# Nanobody variants against a Bradyrhizobium DUF2489 domain-containing protein

The target was a DUF2489 domain-containing protein from Bradyrhizobium.

Target sequence: MSWNQSEVIAARQIIIGTAKGILSGSVSPVEGARAIARSSFKARLEDDPDILPFVGIASETESLPLGRERAHWQAQALADLQGKIDKSQAWALTVASTHCQSLVTRSGCLMRWPDG

Starting nanobody, numbered sequentially along the chain: DVQLVESGGGLVQPGGSLRLSCAASGFTGDIHQMSWFRQAPGKEREFIGAIIGILDLAIYADSEKGRFTISRDNSKNTLYLQMNSLRPEDTAVYYCAADSRAGSSFFTPYFYWGQGTLVTVSS

Structure prediction before any mutation:
């Protein structure tokens, strides 16, 4: 149905664009994984083996204050946590890298209407 | 009650510019992404681009690179679409959409739509 088609394609474009950003260094791996995971259901890729690792990254790093929740933390507490944040970003990149590459390689196929 | 309201559409000559706005209200949590779509007469709705809220990053459909710029204001409640070098084939109803996490669910699949604003590019 056409209303679902444009949403599925948009979600897939967001996933591919985010994966490219992770590979180029313009998108942090943890924040990128959160964006990819958030889009995975709309993209009808929630069970895709190249998407599931991003769901895992998002789940494992859920407690890290990278967004608006930072405003609820004292500056020293955020500074103390930075080492853990940096390690989590490095870890997330090692998990995500090959899957980002696969998603980008598959992008032409993924932009066709989903095979269902 | 969540509401997205587009504005800024109208009649513009080929080669002209137009800036569309989308005002979001009634959201109780963070707006994780805001997107622009368009639908030309007799065609399928197509994605233009989005801003990913946590990244504050614009991602564009490949076909729209170079002429359109998506941005958001400091309050993060208003999304903009700057359109330059407009062509007759850009004539469409332009829609804003938003994805917001409600409650505690990280993977909320909600998608909210505005009613659209008409852009006509004609001599």
């Amino acid at each position: 149905m056409s209303w679902n088609q444009s949403e599925v394609i948009a979600a897939r474009q967001i996933i591919i664009g985010t994966a490219k950003g992770i590979l180029s260094g313009s998108v942090s791996p943890v924040e990128g994984a959160r964006a990819i995971a958030r889009s995975s259901f709309k993209a009808r890729l929630e069970d895709d083996p190249d998407i599931l690792p991003f769901v895992g990254i998002a789940s494992e790093t859920e407690s890290l204050p990278l967004g608006r929740e930072r405003a609820h933390w004292q500056a020293q507490a955020l500074a103390d946590l930075q080492g853990k944040i940096d390690k989590s970003q490095a870890w997330a990149l090692t998990v995500a890298s090959t899957h980002c590459q696969s998603l980008v390689t598959r992008s032409g196929c993924l932009m066709r209407w989903p095979d269902g | 009650d969540v509401q997205l309201v587009e504005s800024g559409g109208g009649l513009v000559q080929p080669g002209g510019s137009l800036r569309l706005s989308c005002a979001a209200s009634g959201f109780t949590g963070d707006i994780h992404q805001m997107s622009w779509f368009r639908q030309a007469p007799g065609k399928e709705r197509e994605f233009i681009g989005a801003i990913i809220g946590i990244l504050d990053l614009a991602i564009y459909a490949d076909s729209e690179k170079g002429r359109f710029t998506i941005s958001r204001d400091n309050s993060k409640n208003t999304l903009y679409l700057q359109m330059n070098s407009l062509r007759p084939e850009d004539t469409a109803v332009y829609y804003c959409a938003a994805d917001s996490r409600a409650g505690s669910s990280f993977f909320t699949p909600y998608f909210y739509w505005g009613q659209g604003t008409l852009v006509t590019v004609s001599s």

All structures and binding effects described here were computed rather than measured.

## Variant 1

Following Gln33Trp/Ile54Arg/Phe111Ala, the complex showed impaired predicted binding, so the starting nanobody remained the working design. Binder Gln33 had rested on target Ile14, Ile54 on target Glu31, and Phe111 on target Glu7 and Lys42. The variant could not be placed reliably, leaving it unclear which disturbance mattered.

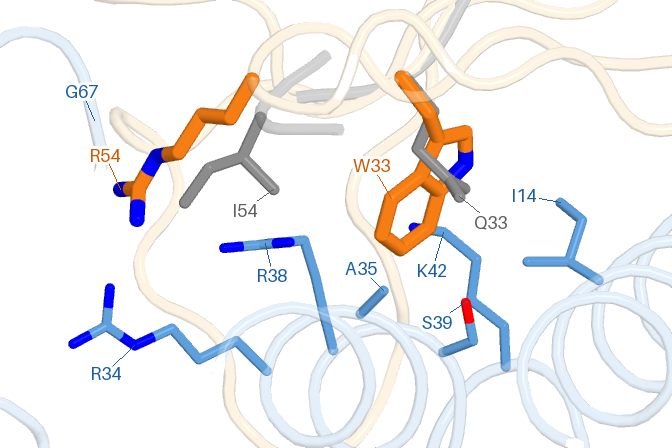
Ile54Arg and Gln33Trp laid onto the earlier pose, with old side chains gray, new ones orange, and target residues including Ile14, Arg34 and Arg38 blue. In every panel, a dashed line is a polar contact in that particular model; some don't hold up in repeat predictions, and the text doesn't count them.

## Variant 2

In silico, the affinity of Ile54Phe/Phe106Tyr/Tyr110Gln was about on par with the working design, which was kept. Binder Phe54 only grazed target Glu31 and Gly67, position 106 traded target Arg34 and Ala58 for Arg38, and Gln110 made no lasting contact. Binder Leu57 gained packing on target Val27, while binder Asp99 lost its salt bridge to target Lys42. Gains and losses may have cancelled.

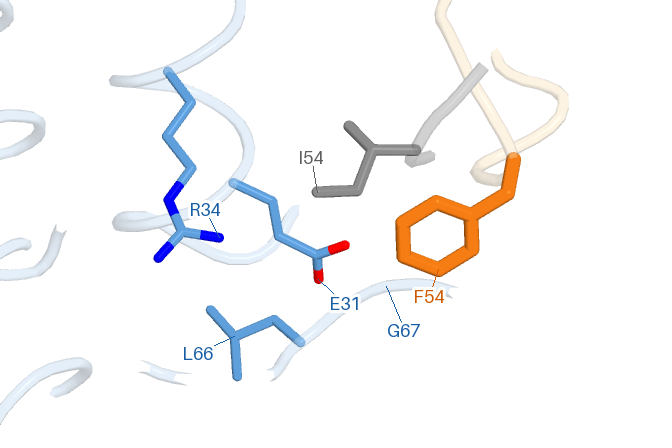
Ile54Phe beside target Glu31, Arg34, Leu66 and Gly67.

## Variant 3

Modeling suggested that, upon Leu55Ser, the binder gained affinity, and this became the working design. Leucine had packed against target Val27 and Glu31, whereas serine merely brushed Glu31. The pose shifted, however, bringing binder Ile52 onto target Thr18 and binder Leu57 onto target Val27. The benefit probably came from this resettling of the CDR2 loop.

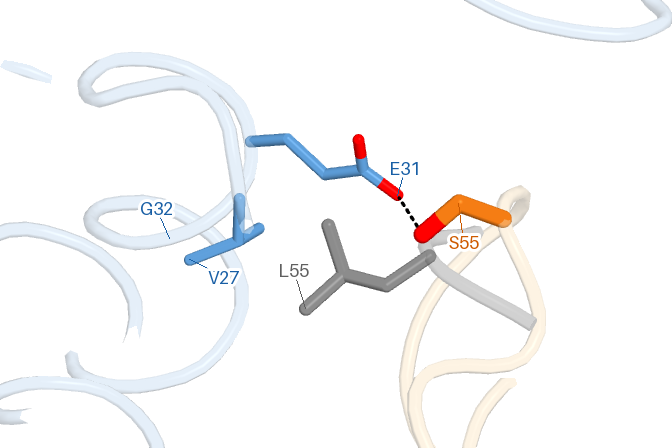
Leu55Ser beside target Val27, Glu31 and Gly32.

## Variant 4

Predicted affinity after Ile54Arg/Ile59Tyr/Phe106Gly stood far below that of the working design. Binder Ile54 had lain against target Glu31, Leu66 and Gly67, Ile59 against target Ile14, Gly17 and Thr18, and Phe106 against target Ala37 and Arg38. Disrupting this much nonpolar packing was plausibly costly, but no dependable pose emerged to show how.

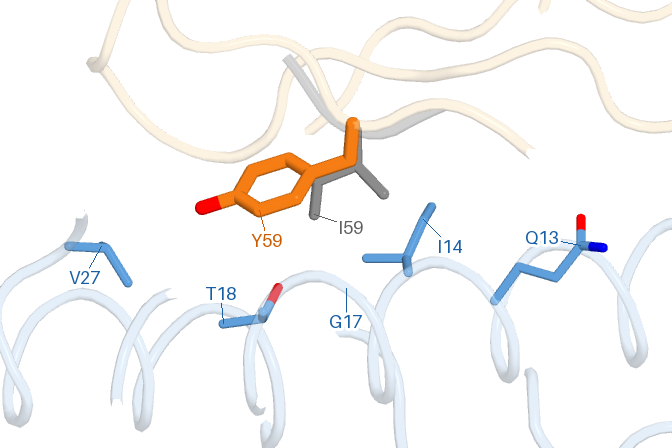
Ile59Tyr laid onto the earlier pose, near target Ile14, Gly17 and Thr18.

## Variant 5

Following Ile52Ser/Gly103Lys/Phe106Asp, modeled binding was severely impaired. Binder Ile52 had packed on target Thr18 and Phe106 on target Ala37 and Arg38, while Gly103 had no stable partner. Aspartate can pair with arginine, but the variant's placement was too uncertain to show such a pair. Losing hydrophobic side chains may have outweighed any attraction.

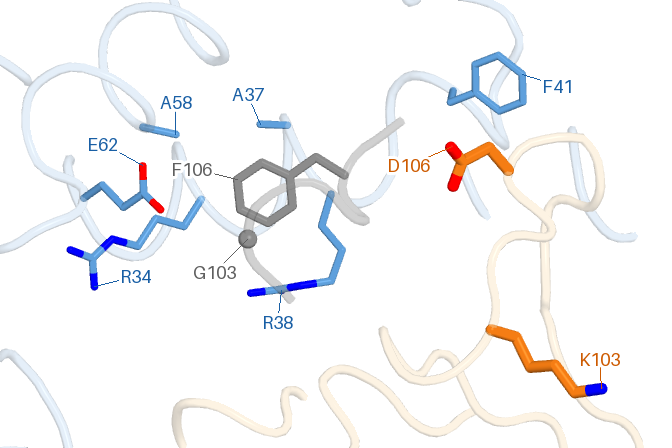
Phe106Asp and Gly103Lys laid onto the earlier pose, near target Ala37, Arg38 and Phe41.

## Variant 6

In silico, the affinity of Phe107Gly/Tyr110His/Phe111Met improved over the working design, and all three mutations were carried forward. Binder Phe107 and Tyr110 had only skimmed target Phe41 and Lys42, respectively, and their replacements made no persistent contact. Binder Phe111 had been disengaged, but Met111 packed against target Lys42, as did binder Pro109, and binder Phe106 reached target Ser59. Shedding underused bulk may have let CDR3 settle closer.

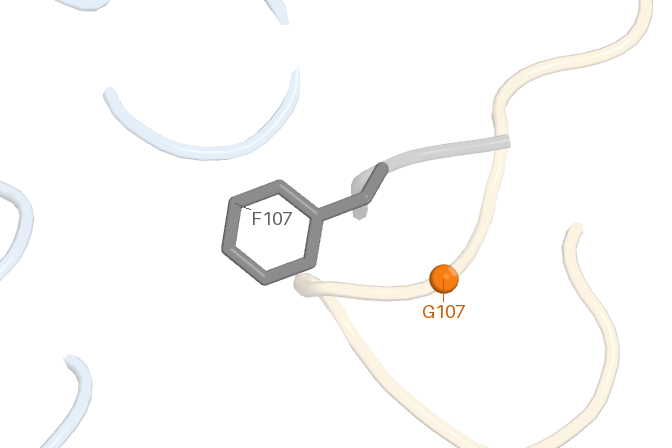
Phe107Gly with the old binder laid onto the new pose and no target residue near enough to draw.

## Variant 7

Modeling suggested that, upon Gln33Phe/Ser55Leu/Met111Phe, the binder gained a great deal of affinity, making this the working design. In a shifted pose, binder Phe33 covered target Ala10 as well as Ile14, a nonpolar helical patch suited to an aromatic ring. Where Ser55 had been idle, the restored leucine nestled among target Thr18, Val27, Glu31 and Ala35. Position 111 moved from target Lys42 to Glu7 and Ala10.

Binder His32 also gained packing on target Ala35 and a hydrogen bond to target Ser39, although binder Asp30 lost its salt bridge to target Arg68. The new pose apparently suited leucine better than the starting one had, but no mutation could be credited alone.

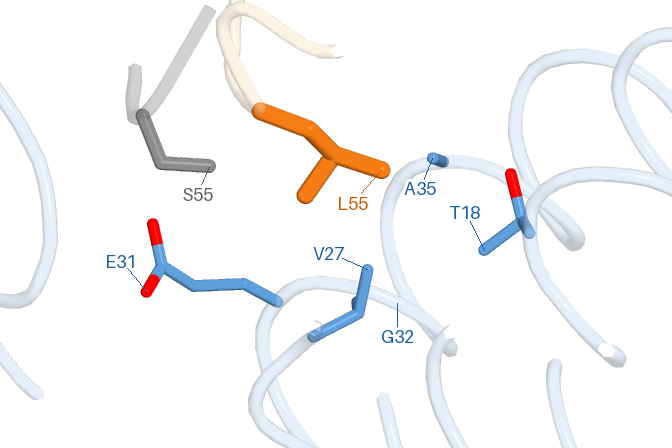
Ser55Leu among target Thr18, Val27, Glu31 and Ala35.

## Variant 8

Computed affinity after Phe33Ile/Ala50Gly/Phe111Ile stood far below that of the working design. The two binder rings had together covered target Glu7, Ala10 and Ile14, while binder Ala50 scarcely reached Ile14. No trustworthy pose resulted, but shorter, branched isoleucines may have been unable to span that surface despite being hydrophobic.

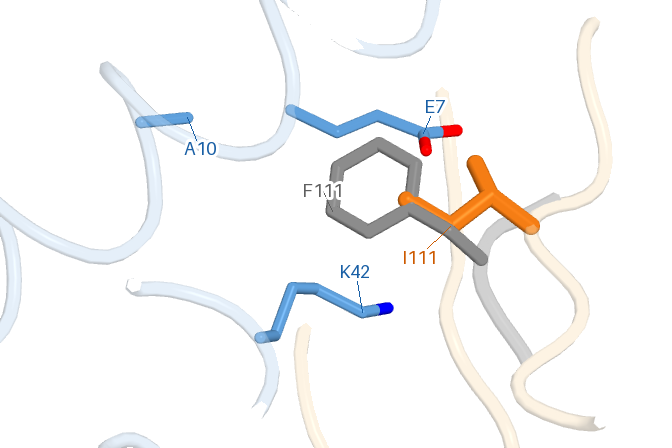
Phe111Ile beside target Glu7, Ala10 and Lys42.

## Variant 9

Following Asp30Ser/His32Val/Ile59Tyr, predicted binding was greatly weakened. Binder Asp30 had formed a salt bridge with target Arg38, and His32 had hydrogen-bonded to target Ser39 and the Ala35 backbone. Serine lacks the charge and valine the polar ring. Tyrosine might also have crowded target Gln13, Ile14 and Gly17, where Ile59 had fitted, though the pose remained unresolved.

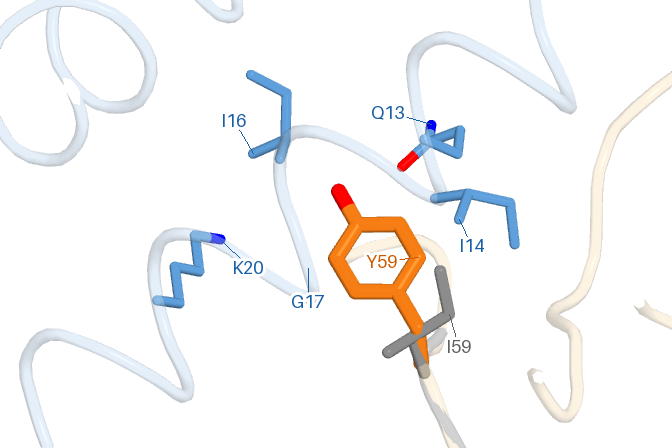
Ile59Tyr laid onto the earlier pose, near target Gln13, Ile14 and Gly17.

## Variant 10

In silico, the affinity of Asp30Arg/Ile31Gln/Leu55Phe declined steeply relative to the working design. Binder Ile31 had no regular contact to lose, but Asp30Arg reversed the charge facing target Arg38, and phenylalanine may have been too large for leucine's niche by target Val27 and Ala35. Without a reliable pose, both explanations stayed tentative.

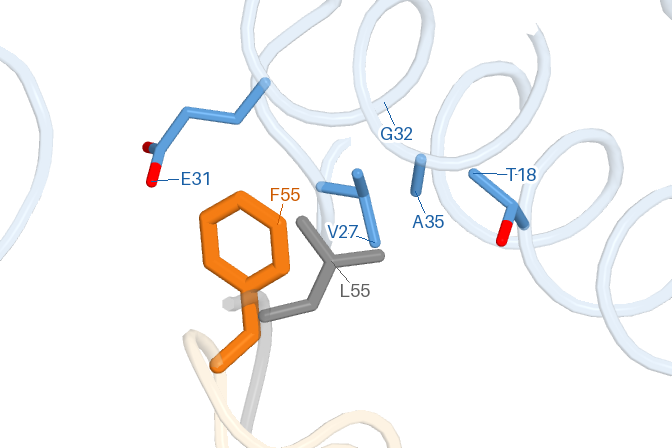
Leu55Phe laid onto the earlier pose, among target Thr18, Val27, Glu31 and Ala35.

## Variant 11

Modeling suggested that, upon Asp30Arg/Ile54Trp/Arg101Lys, the binder lost much of its affinity. Binder Arg30 only grazed target Arg38, forfeiting the salt bridge, and Lys101 lost a faint contact with the same residue. Position 54 moved from target Arg34 and Ala35 to Ala35 and Arg38, while binder Leu55 came off target Val27 and Ala35. The bulky indole may have dislodged its neighbor.

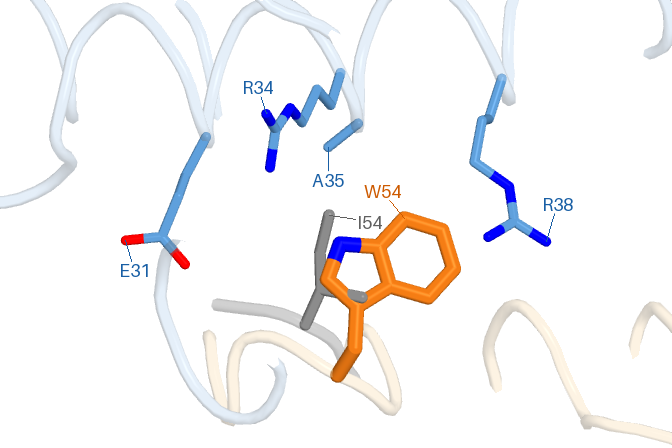
Ile54Trp beside target Glu31, Arg34, Ala35 and Arg38.

## Variant 12

Predicted affinity after Leu55Ser stood far below that of the working design. Serine kept none of leucine's packing on target Thr18, Val27, Glu31 and Ala35. Binder Ile54 also left target Arg34 and Ala35, and binder Arg45 lost its hydrogen bond to the target Met1 backbone. The same mutation had helped in variant 3, so leucine's value seemingly depended on a pose that seated it well.

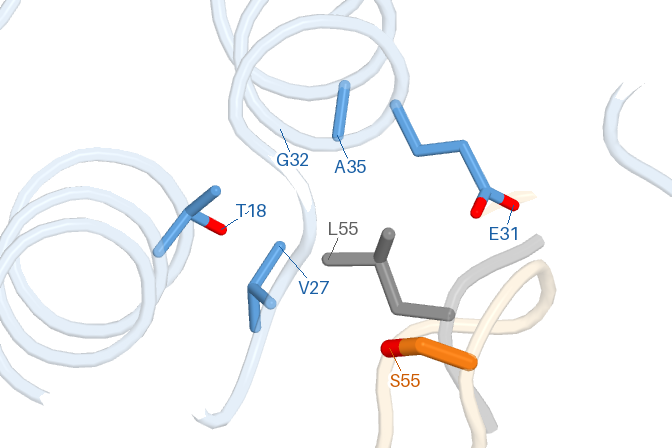
Leu55Ser among target Thr18, Val27, Glu31 and Ala35.

## Variant 13

Following Phe33Gln/Ile52Phe/Leu55Ser, the complex showed much poorer computed binding. Binder Phe33 and Ile52 had both leaned on target Ile14, and Leu55 had filled the niche by target Val27. Leu55Ser alone had already been very costly, and with no credible pose the other mutations could not be judged.

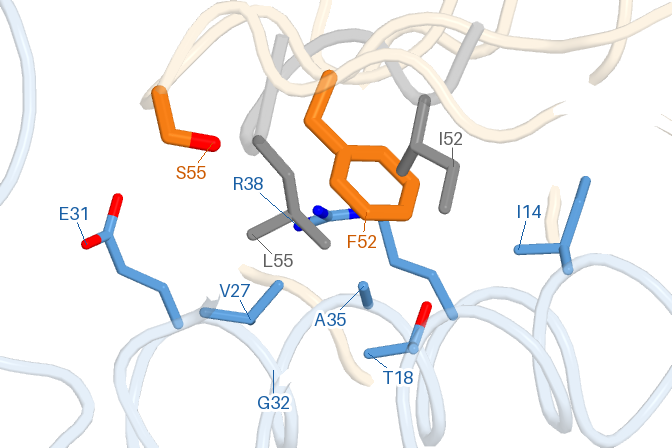
Leu55Ser and Ile52Phe near target Ile14, Thr18, Val27 and Ala35.

## Variant 14

In silico, the affinity of His32Val/Ile54Lys/Phe111Arg fell sharply from that of the working design. Valine could not reproduce histidine's hydrogen bonds to target Ala35 and Ser39. Positive charges also replaced binder Ile54, beside target Arg34, and Phe111, over target Glu7 and Ala10. Repulsion and lost packing were plausible costs, but the binder's placement was uncertain.

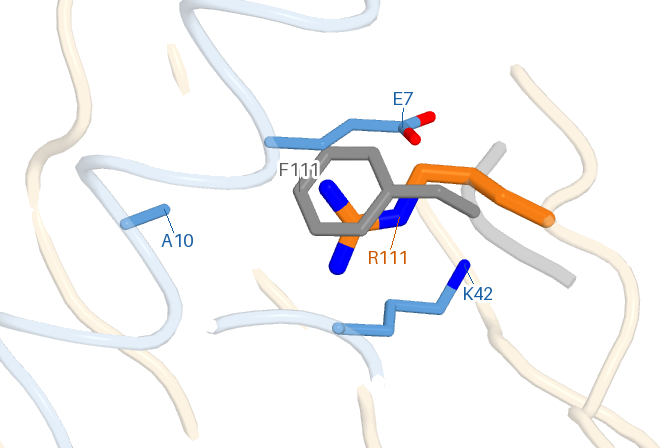
Phe111Arg beside target Glu7, Ala10 and Lys42.

## Variant 15

Modeling suggested that Ile54Leu/Leu55Ile/Phe111Thr caused a large loss of affinity. Binder position 54 exchanged target Arg34 and Ala35 for Arg38, and Ile55 kept only target Val27 and Glu31. Thr111 hydrogen-bonded to target Lys42 instead of covering Glu7 and Ala10. As the pose shifted, binder His32 lost target Ser39 and binder Phe33 lost target Ala10. Branching may have mattered in CDR2, though the missing ring could equally have been responsible.

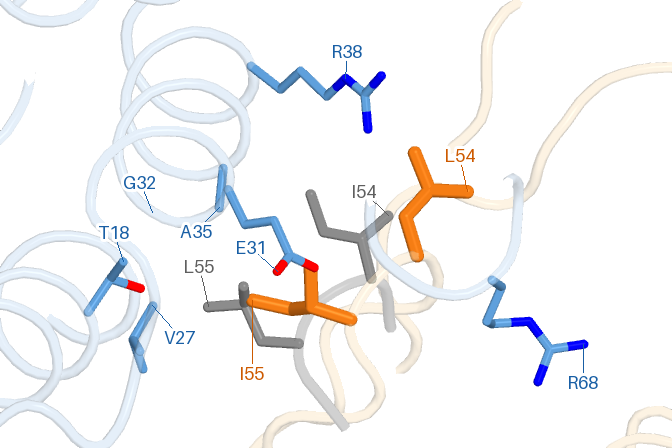
Leu55Ile and Ile54Leu near target Val27, Glu31, Ala35 and Arg38.

## Variant 16

Expected affinity after Leu55Asn stood far below that of the working design. Asparagine abandoned leucine's niche and just brushed target Ser26, while binder Ile54 slid from target Arg34 and Ala35 to Glu31. A regained salt bridge between binder Asp30 and target Arg68 did not compensate. Since asparagine is close to leucine in shape, the site probably required nonpolar character in this pose.

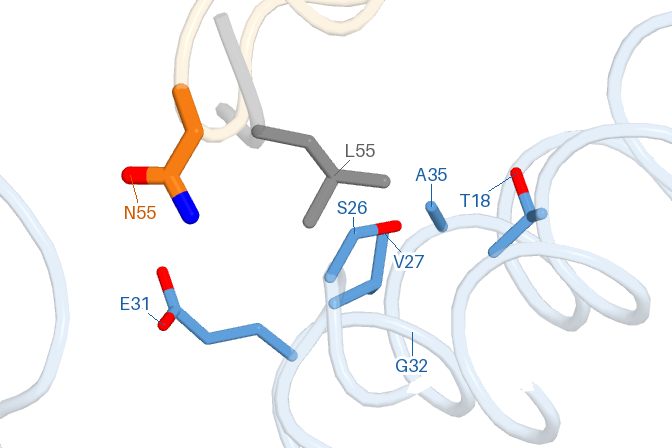
Leu55Asn near target Thr18, Ser26, Val27 and Ala35.

## Variant 17

Following Phe33Gln/Ile54Arg/Phe111Arg, predicted binding was strongly impaired. Binder Gln33 retained target Ile14 but not Ala10, and Arg54 made only glancing contact with target Gly67 and Arg68. Binder Arg111 formed a salt bridge with target Glu7, but lay near the like charge of target Lys42. The pose moved, and binder His32 lost its bond to target Ser39. The new ion pair apparently could not repay these losses.

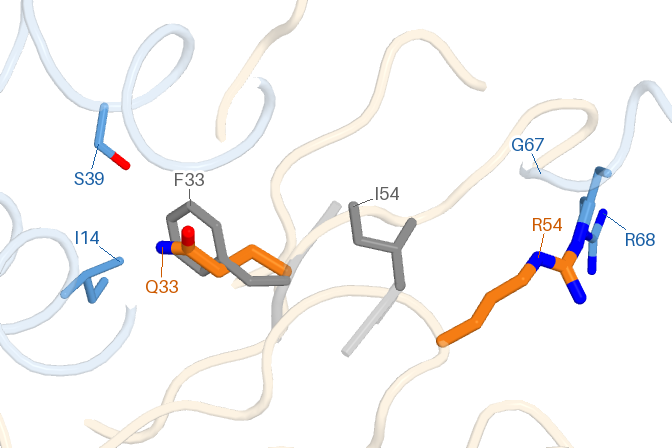
Ile54Arg and Phe33Gln with the old binder laid onto the new pose, near target Ile14, Ser39, Gly67 and Arg68.

## The best design and what the target wants

Variant 7 was the best overall, with predicted binding far above that of the start. Positions 55 and 111 had reverted, leaving Gln33Phe/Phe107Gly/Tyr110His as the net change.

Final sequence: DVQLVESGGGLVQPGGSLRLSCAASGFTGDIHFMSWFRQAPGKEREFIGAIIGILDLAIYADSEKGRFTISRDNSKNTLYLQMNSLRPEDTAVYYCAADSRAGSSFGTPHFYWGQGTLVTVSS

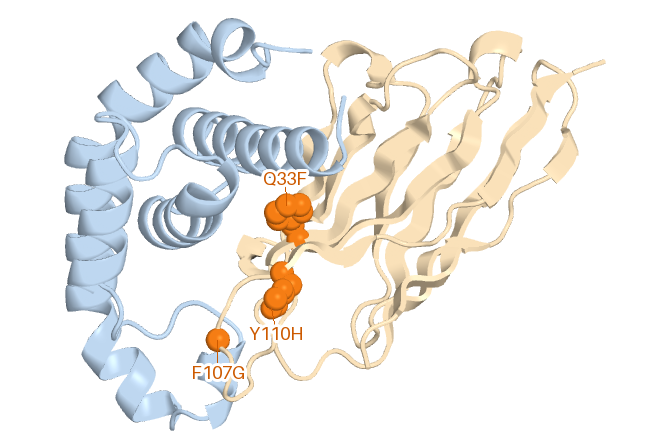
The final complex, with the target pale blue, the binder pale orange and side chains differing from the start as orange spheres.

The final interface was confidently modeled and extended into the binder's framework, where Phe37, Arg45, Phe47, Tyr95 and Trp113 gripped the target's N-terminal stretch, including Trp3, Ser6 and Ala10. Those binder positions were never varied.

In the binder's loops, the predictions favored phenylalanines at 33 and 111 over target Glu7, Ala10 and Ile14, with isoleucines at 52 and 59 along the same helix. Against target residues 34 to 39, they favored a compact hydrophobe at 54, a hydrogen-bonding histidine at 32 and an acid at 30 facing Arg38. Large rings appeared dispensable at 107 and 110. All these preferences came from combined mutations. Only position 55 was tested alone, and in the final pose it called for leucine against target Thr18, Val27, Glu31 and Ala35.

For that pose, the predictions argued against polar residues at binder position 55 and, less directly, against positive charge at 30, 54 or 111, extra bulk in CDR2, and giving up either phenylalanine at 33 or 111.